The target is an XS domain-containing protein from Setaria viridis.

Target sequence: MGWNWLVAPDTSKAHHSISSEEVNAMRGDLMLWPPVVVIHNSSIVSKAKDTEAKVVSMEEIEGVLANIGVPREKVKVSHGRPANQSVFLVKFQPTISGFQEAMRINDYFSSRNHGKEEFQQMRDGKGKKAAPVDNLEELLYAHIAVVEDLVYLDEEAKRRCKIRSKKEVEASADATLNLEP

Starting minibinder sequence: QPILFSLEELRSGAIVGFLSPEKKEEYYRRTGARNEEEAEEAFRAIRDRLPEGRDEYTLEDIREAELAAQ

The two are predicted to dock like this:
């Protein structure tokens, strides 16, 4: 693994059989390590003029995570960049359990149509407008961080962060077993 | 940052739940296990040999404990 692989433009140049969808799938496999979940506050991108971009606190984020089964002591929550986008980063432990929890949070929000794709559509003006504020969770969009999400990290965090394949992480559990083929 | 294995996940059935489907089937077949609790028992000797006072282990730590259990 290495940043040179990620910035090397030309795996597709060497192999004309690779579709753009296959390239996108490969990019979605490369995640930040330790695992990170990105949380977006949709109220800041809403075009609703009545409103009130809601200021969401770290304590409120921690409360939402606790309500969906991620206790405060298991993760580190920080602000992401840039400061005016109300982005939060949730850093998990560098373990298989940490990975599975990050994926569970990703899948939880995705299943409620509050995943990465839905947030992107909202930012592009194509998505559903934010619901009236009666549940903080309905303002939040979240997804596991992949390599393109490095933009949300400050420079020091980028230097400490590694890139791992989700497939590699999943395979590491298999490697703990004392089984012969 | 390496990929680590928590003491909690090594002592519980969680590791078995994280296996690929192919490895999970193979593991159940070879151990005769009927559930995740029985499937985890193969790690019993390894878990007893892991260095104390730590909450996280590398794959190398697990392999060394595996050798010590033989």
């Amino acid at each position: 693994m290495g940043w040179n692989w990620l910035v090397a433009p030309d795996t597709s140049k060497a192999h004309h059989s690779i579709s753009s969808e296959e390239v996108n799938a490969m990019r979605g496999d490369l995640m930040l390590w330790p695992p990170v979940v990105v949380i977006h506050n949709s109220s800041i991108v809403s075009k609703a003029k009545d409103t009130e971009a809601k200021v969401v606190s770290m304590e409120e984020i921690e409360g939402v995570l606790a309500n969906i089964g991620v206790p405060r002591e298991k993760v580190k929550v920080s602000h992401g960049r840039p400061a005016n986008q109300s982005v939060f980063l949730v850093k998990f432990q560098p373990t298989i359990s940490g990975f599975q929890e990050a994926m569970r949070i990703n899948d939880y929000f995705s299943s409620r149509n509050h995943g990465k794709e839905e947030f992107q559509q909202m930012r592009d003006g194509k998505g559903k407008k934010a619901a009236p504020v009666d549940n903080l969770e309905e303002l939040l969009y979240a997804h596991i961080a992949v390599v393109e999400d490095l933009v949300y990290l400050d420079e020091e965090a980028k230097r400490r962060c590694k890139i791992r394949s989700k497939k590699e992480v999943e395979a590491s559990a298999d490697a703990t077993l004392n089984l012969e083929p | 940052q390496p990929i680590l294995f928590s003491l909690e996940e090594l002592r519980s059935g969680a590791i078995v739940g994280f296996l690929s489907p192919e490895k999970k089937e193979e593991y159940y077949r070879r151990t005769g296990a009927r559930n995740e609790e029985e499937a985890e028992e193969a790690f019993r000797a390894i878990r007893d040999r892991l260095p104390e006072g730590r909450d996280e282990y590398t794959l190398e730590d697990i392999r060394e404990a595996e050798l010590a259990a033989q």

All structures here are computed, and any gain or loss in binding is a prediction, not a measurement.

Problem: Trial 1 changes L to M at binder position 4. This loop residue rests against target P94 and makes backbone hydrogen bonds with target P94 and I96. How does methionine compare?

Solution: The variant ranks worse and cannot be placed reliably on the target. Methionine is more flexible than leucine and may steady this loop less well in the starting sequence, which remains the parent.

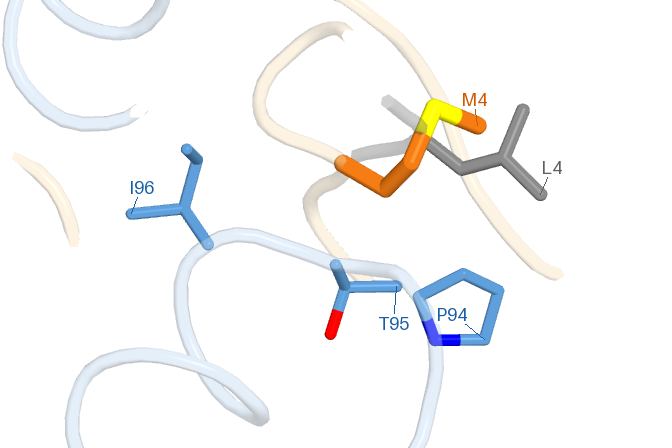
L to M at position 4, overlaid on the parent pose near target P94, T95 and I96, with the old side chain gray, the new one orange and target residues blue. These views use one predicted model apiece and draw its polar contacts as dashes; some don't hold up in repeat predictions, and the text doesn't count them.

Problem: Trial 2 changes Y to I at position 27, in the binder's third helix, where the ring lies against target L177 and L179. What follows?

Solution: A weaker binder is expected, with no dependable pose. Isoleucine is hydrophobic but shorter, and may not reach those leucines.

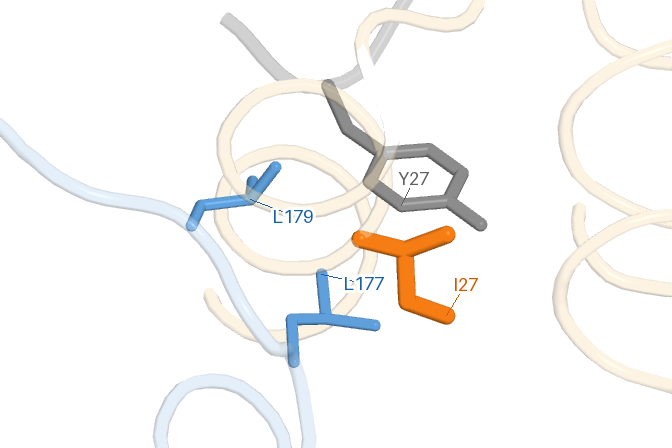
Y to I at position 27, overlaid on the parent pose beside target L177 and L179.

Problem: Trial 3 changes S to P at position 6 and D to I at position 48, both in binder loops. S6 only grazes target T95 and S97, and D48 has no lasting target contact. How does the pair fare?

Solution: It ranks better and becomes the parent sequence. P6 sits against target T95, while I48 stays off the interface. The gain comes even though binder I3 loses contact with target E168, L4 its hydrogen bond to target I96, and E8 its salt bridge to target K74. Proline may stiffen the loop, but neither change can be credited alone.

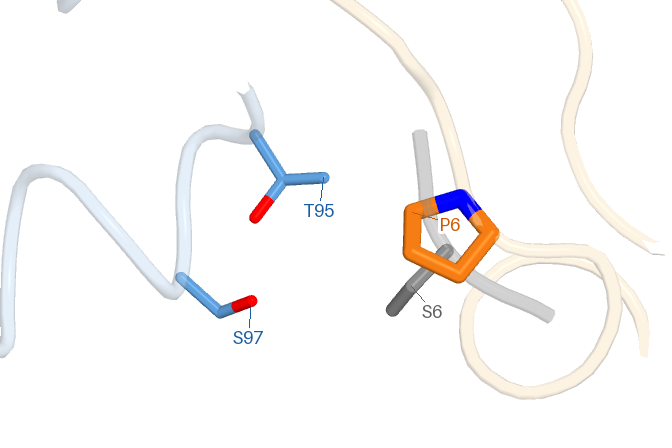
S to P at position 6, with target T95 and S97.

Problem: Trial 4 tries L to M at position 4 in the new parent, where L4 keeps its contact and backbone hydrogen bond with target P94. What happens here?

Solution: The variant ranks far worse, and its placement is uncertain. This background also seems unable to accommodate the more flexible side chain.

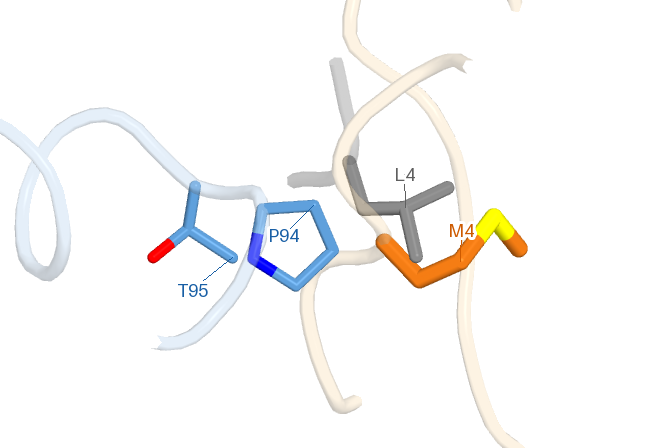
L to M at position 4, overlaid on the parent pose near target P94 and T95.

Problem: Trial 5 changes F to Y at position 43, in the fourth helix. F43 touched target T176 and L177 at the start but has no consistent contact in this parent. What does a hydroxyl do?

Solution: The modelled interface deteriorates sharply, leaving no trustworthy pose. The contacts do not explain this, though burying a polar group could be costly.

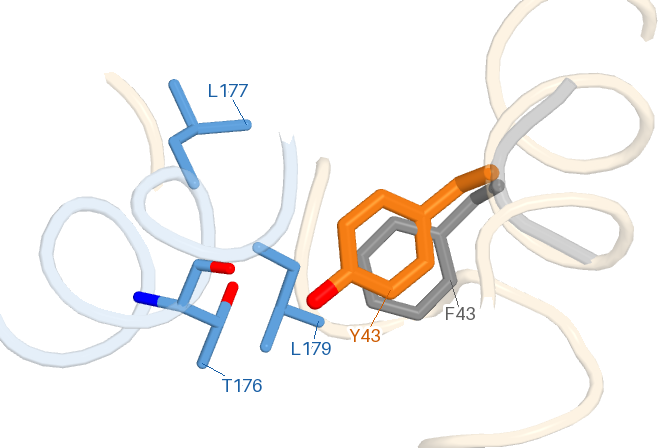
F to Y at position 43, overlaid on the parent pose near target T176, L177 and L179.

Problem: Trial 6 changes L to H at position 4, the binder residue that lies against target P94 and hydrogen-bonds to its backbone. How does histidine fare?

Solution: It is expected to be a much weaker binder, with no settled position on the target. A polar ring probably suits the nonpolar surface of P94 poorly.

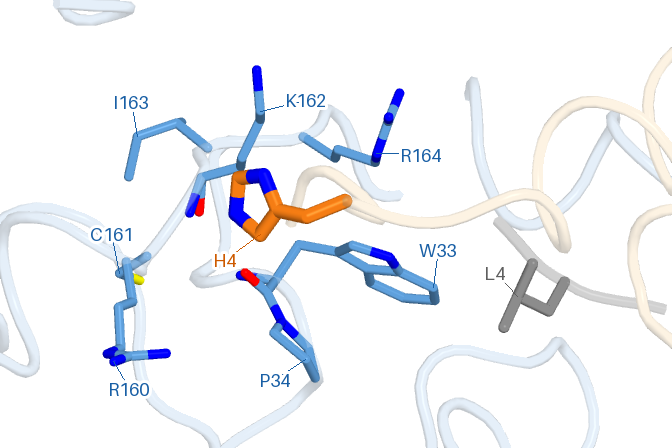
L to H at position 4, overlaid on the parent pose with target W33, P34 and R160 through R164.

Problem: Trial 7 changes F to K at position 5 and E to T at position 9. Loop residue F5 contacts target I96, S172, A173 and T176, while E9, in the first helix, hydrogen-bonds to target S97. What is the result?

Solution: The pair ranks far worse and yields no reliable complex. Lysine brings charge to a largely nonpolar patch, and threonine may be too short to reach S97. Either could be responsible.

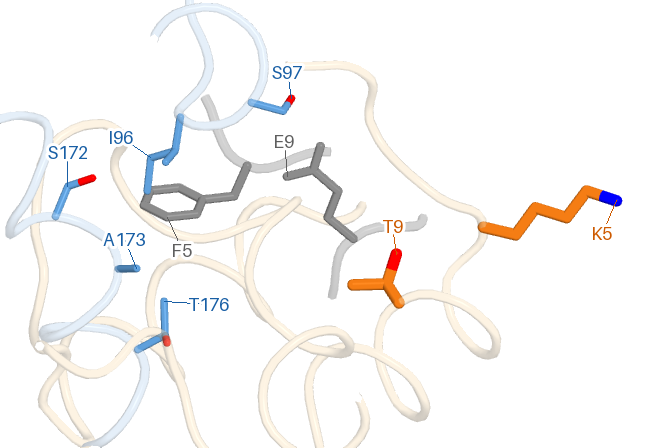
F to K at position 5 and E to T at position 9, overlaid on the parent pose with target I96, S97, S172, A173 and T176.

Problem: Trial 8 combines P to L at position 2 with E to T at position 9. Loop residue P2 makes a backbone hydrogen bond to target W33, and E9 bonds to target S97. How does this combination compare?

Solution: Predicted binding is much weaker, and the pose is unresolved. Losing proline may loosen the binder's N-terminus, but the threonine shared with trial 7 could also account for it.

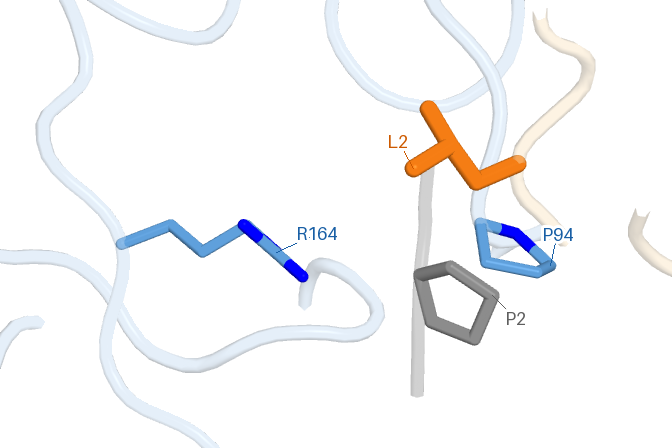
P to L at position 2, overlaid on the parent pose near target P94 and R164.

Problem: Trial 9 changes L to Q at position 59, where the binder's fifth helix meets target A175. What does an amide do here?

Solution: The modelled interface deteriorates greatly, and no pose is convincing. Alanine's methyl group offers glutamine no hydrogen bond, so a nonpolar partner probably fits better.

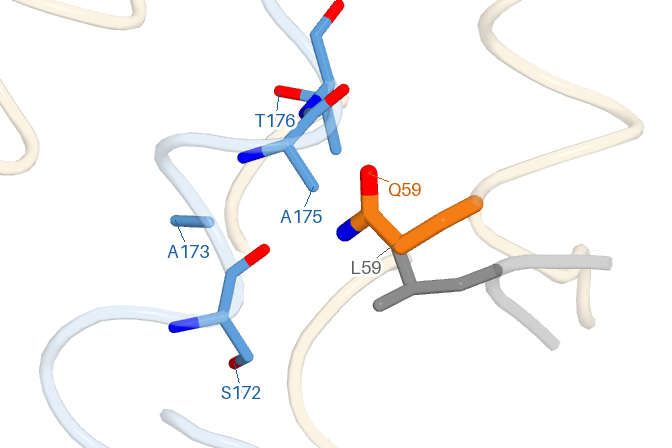
L to Q at position 59, overlaid on the parent pose with target S172, A173, A175 and T176.

Problem: Trial 10 changes I to L at position 62 and R to N at position 63, both in the fifth helix. I62 leans on target T176, while R63 has no persistent contact in this parent. What follows?

Solution: This variant ranks far worse, without a dependable placement. Leucine's different branching may disturb packing, and asparagine tends to weaken helices, but their effects cannot be separated.

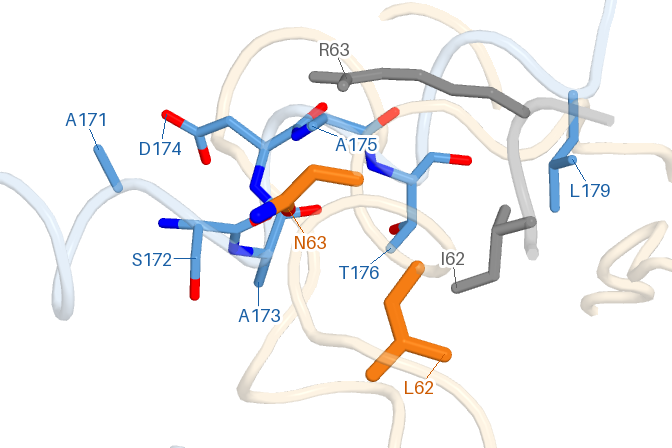
I to L at position 62 and R to N at position 63, overlaid on the parent pose with target A171 through T176 and L179.

Problem: Trial 11 changes L to W at position 19, a binder loop residue touching target A173 and L177. How does a larger hydrophobic group fare?

Solution: A much weaker binder is expected, and its pose is uncertain. Tryptophan may be too bulky for the space leucine fills.

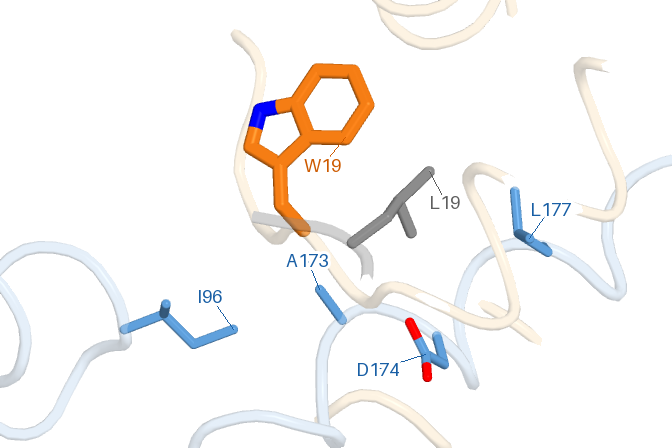
L to W at position 19, overlaid on the parent pose with target I96, A173, D174 and L177.

Problem: Trial 12 changes E to M at position 56, a binder loop residue that only brushes target Q93. What is the effect?

Solution: The modelled interface improves greatly, and this becomes the parent sequence. M56 lies against target T95. A flexible nonpolar chain can plausibly cover the threonine's methyl group without the cost of burying a charge.

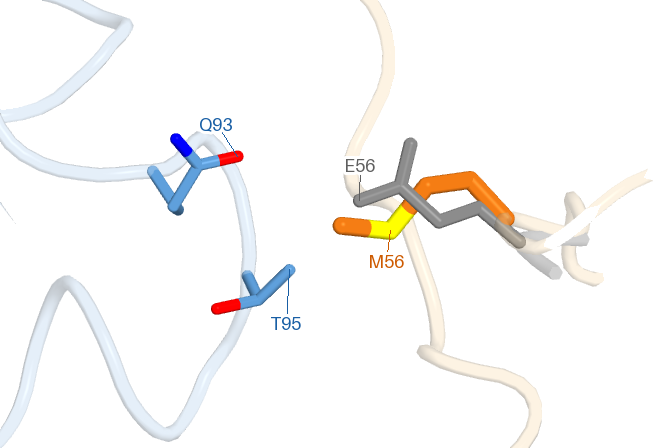
E to M at position 56, with target Q93 and T95.

Problem: Trial 13 makes the change L to M at position 4 with M56 present. L4 still touches target P94 and bonds to its backbone. How does methionine compare now?

Solution: It ranks better and is carried forward. M4 keeps both interactions with P94, so the contacts do not explain the gain. This parent differs from that of trial 4 only at position 56, suggesting that M56 secures the region enough for a flexible neighbour to help.

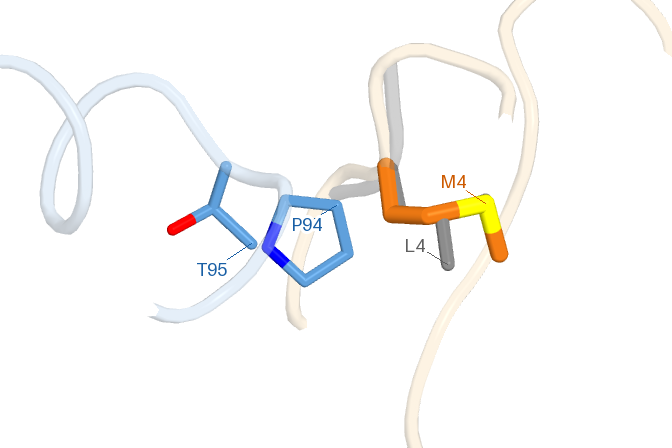
L to M at position 4, with target P94 and T95.

Problem: Trial 14 changes E to Y at position 9 and R to Y at position 63. E9 hydrogen-bonds to target S97, while R63 only skims target A175 and N178. What do the rings do?

Solution: The pair ranks far worse, with no credible pose. Losing the bond to S97 would fit trials 7 and 8 too, but position 9 is never changed alone.

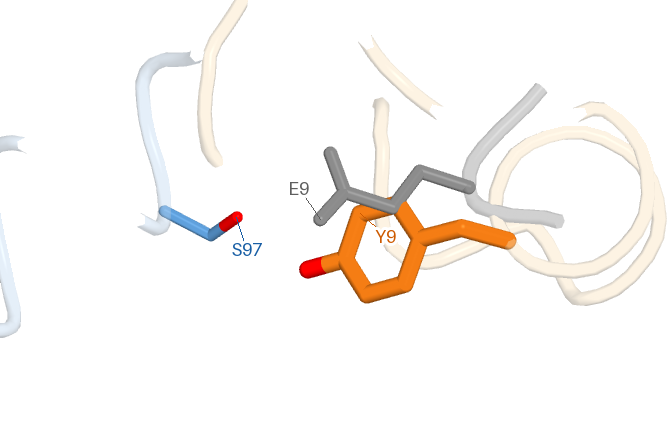
E to Y at position 9, overlaid on the parent pose beside target S97.

Problem: Trial 15 changes E to D at position 64, a fifth-helix residue with no regular target contact. What does a shorter acid do?

Solution: Binding is predicted to be much weaker, and the complex is poorly defined. Contacts offer no explanation, although aspartate's lower helix propensity may matter.

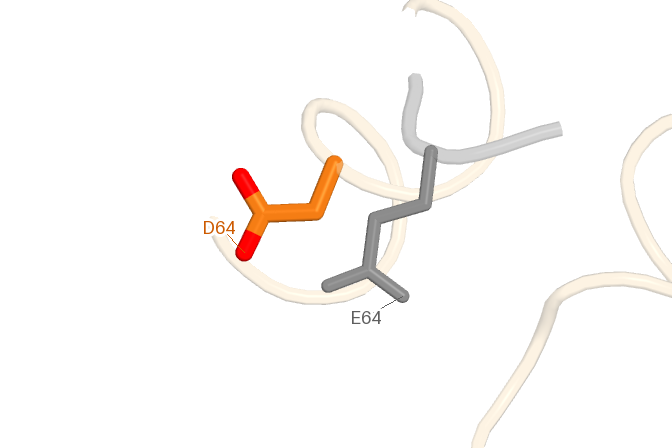
E to D at position 64, with no target residue close enough to draw.

Problem: Trial 16 changes I to Y at position 62, which in this parent only lightly touches target T176. What is the result?

Solution: The modelled interface deteriorates severely, and the binder has no reliable placement. The large ring may crowd the target or the binder's own helices.

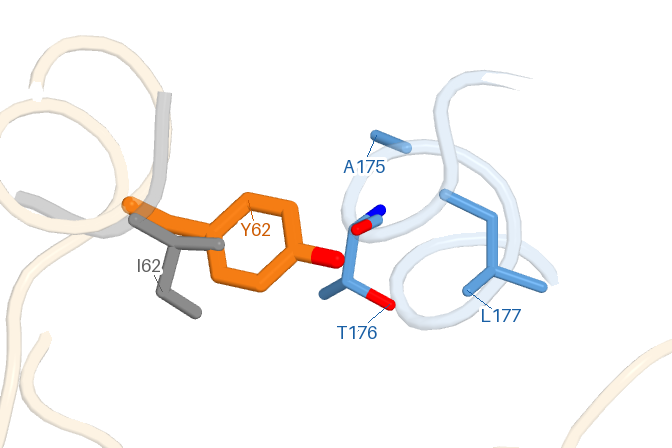
I to Y at position 62, overlaid on the parent pose with target A175, T176 and L177.

The best design comes from trial 13 and carries M4, P6, I48 and M56. It ranks far better than the start, and its interface is predicted with confidence.

Final sequence: QPIMFPLEELRSGAIVGFLSPEKKEEYYRRTGARNEEEAEEAFRAIRIRLPEGRDMYTLEDIREAELAAQ

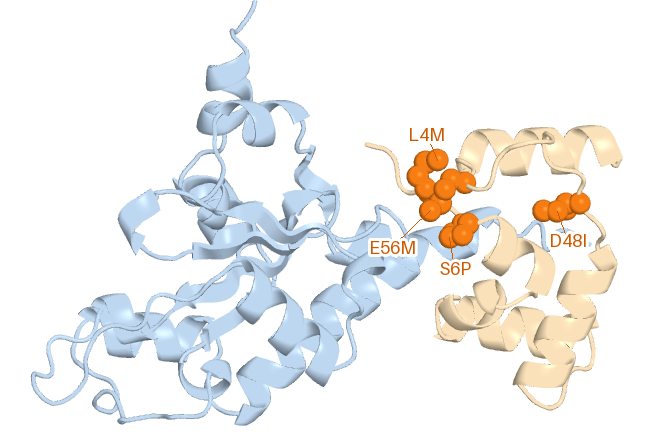
The final complex, with the target pale blue, the binder pale orange and side chains that differ from the start as orange spheres.

The predictions favor an N-terminal loop whose backbone bonds to target W33, R164 and P94 through binder positions 1, 2 and 4, with hydrophobic I3 against target W33, V169 and S172. They favor nonpolar cover for target T95 from P6 and especially M56. Methionine at position 4 helps only in the background containing M56.

Along target S172 to L177, the favored partners are hydrophobic or aromatic: binder F5, I15, L19, Y27, F43 and L59. Binder F18 covers target I96, S97 and Q100, while polar E9 and S20 hydrogen-bond to target S97 and D174, respectively.

The predictions argue against added polarity at binder positions 4, 43 and 59, large rings at 19 and 62, and shorter side chains at 27 and 64, even though position 64 makes no steady contact with the target.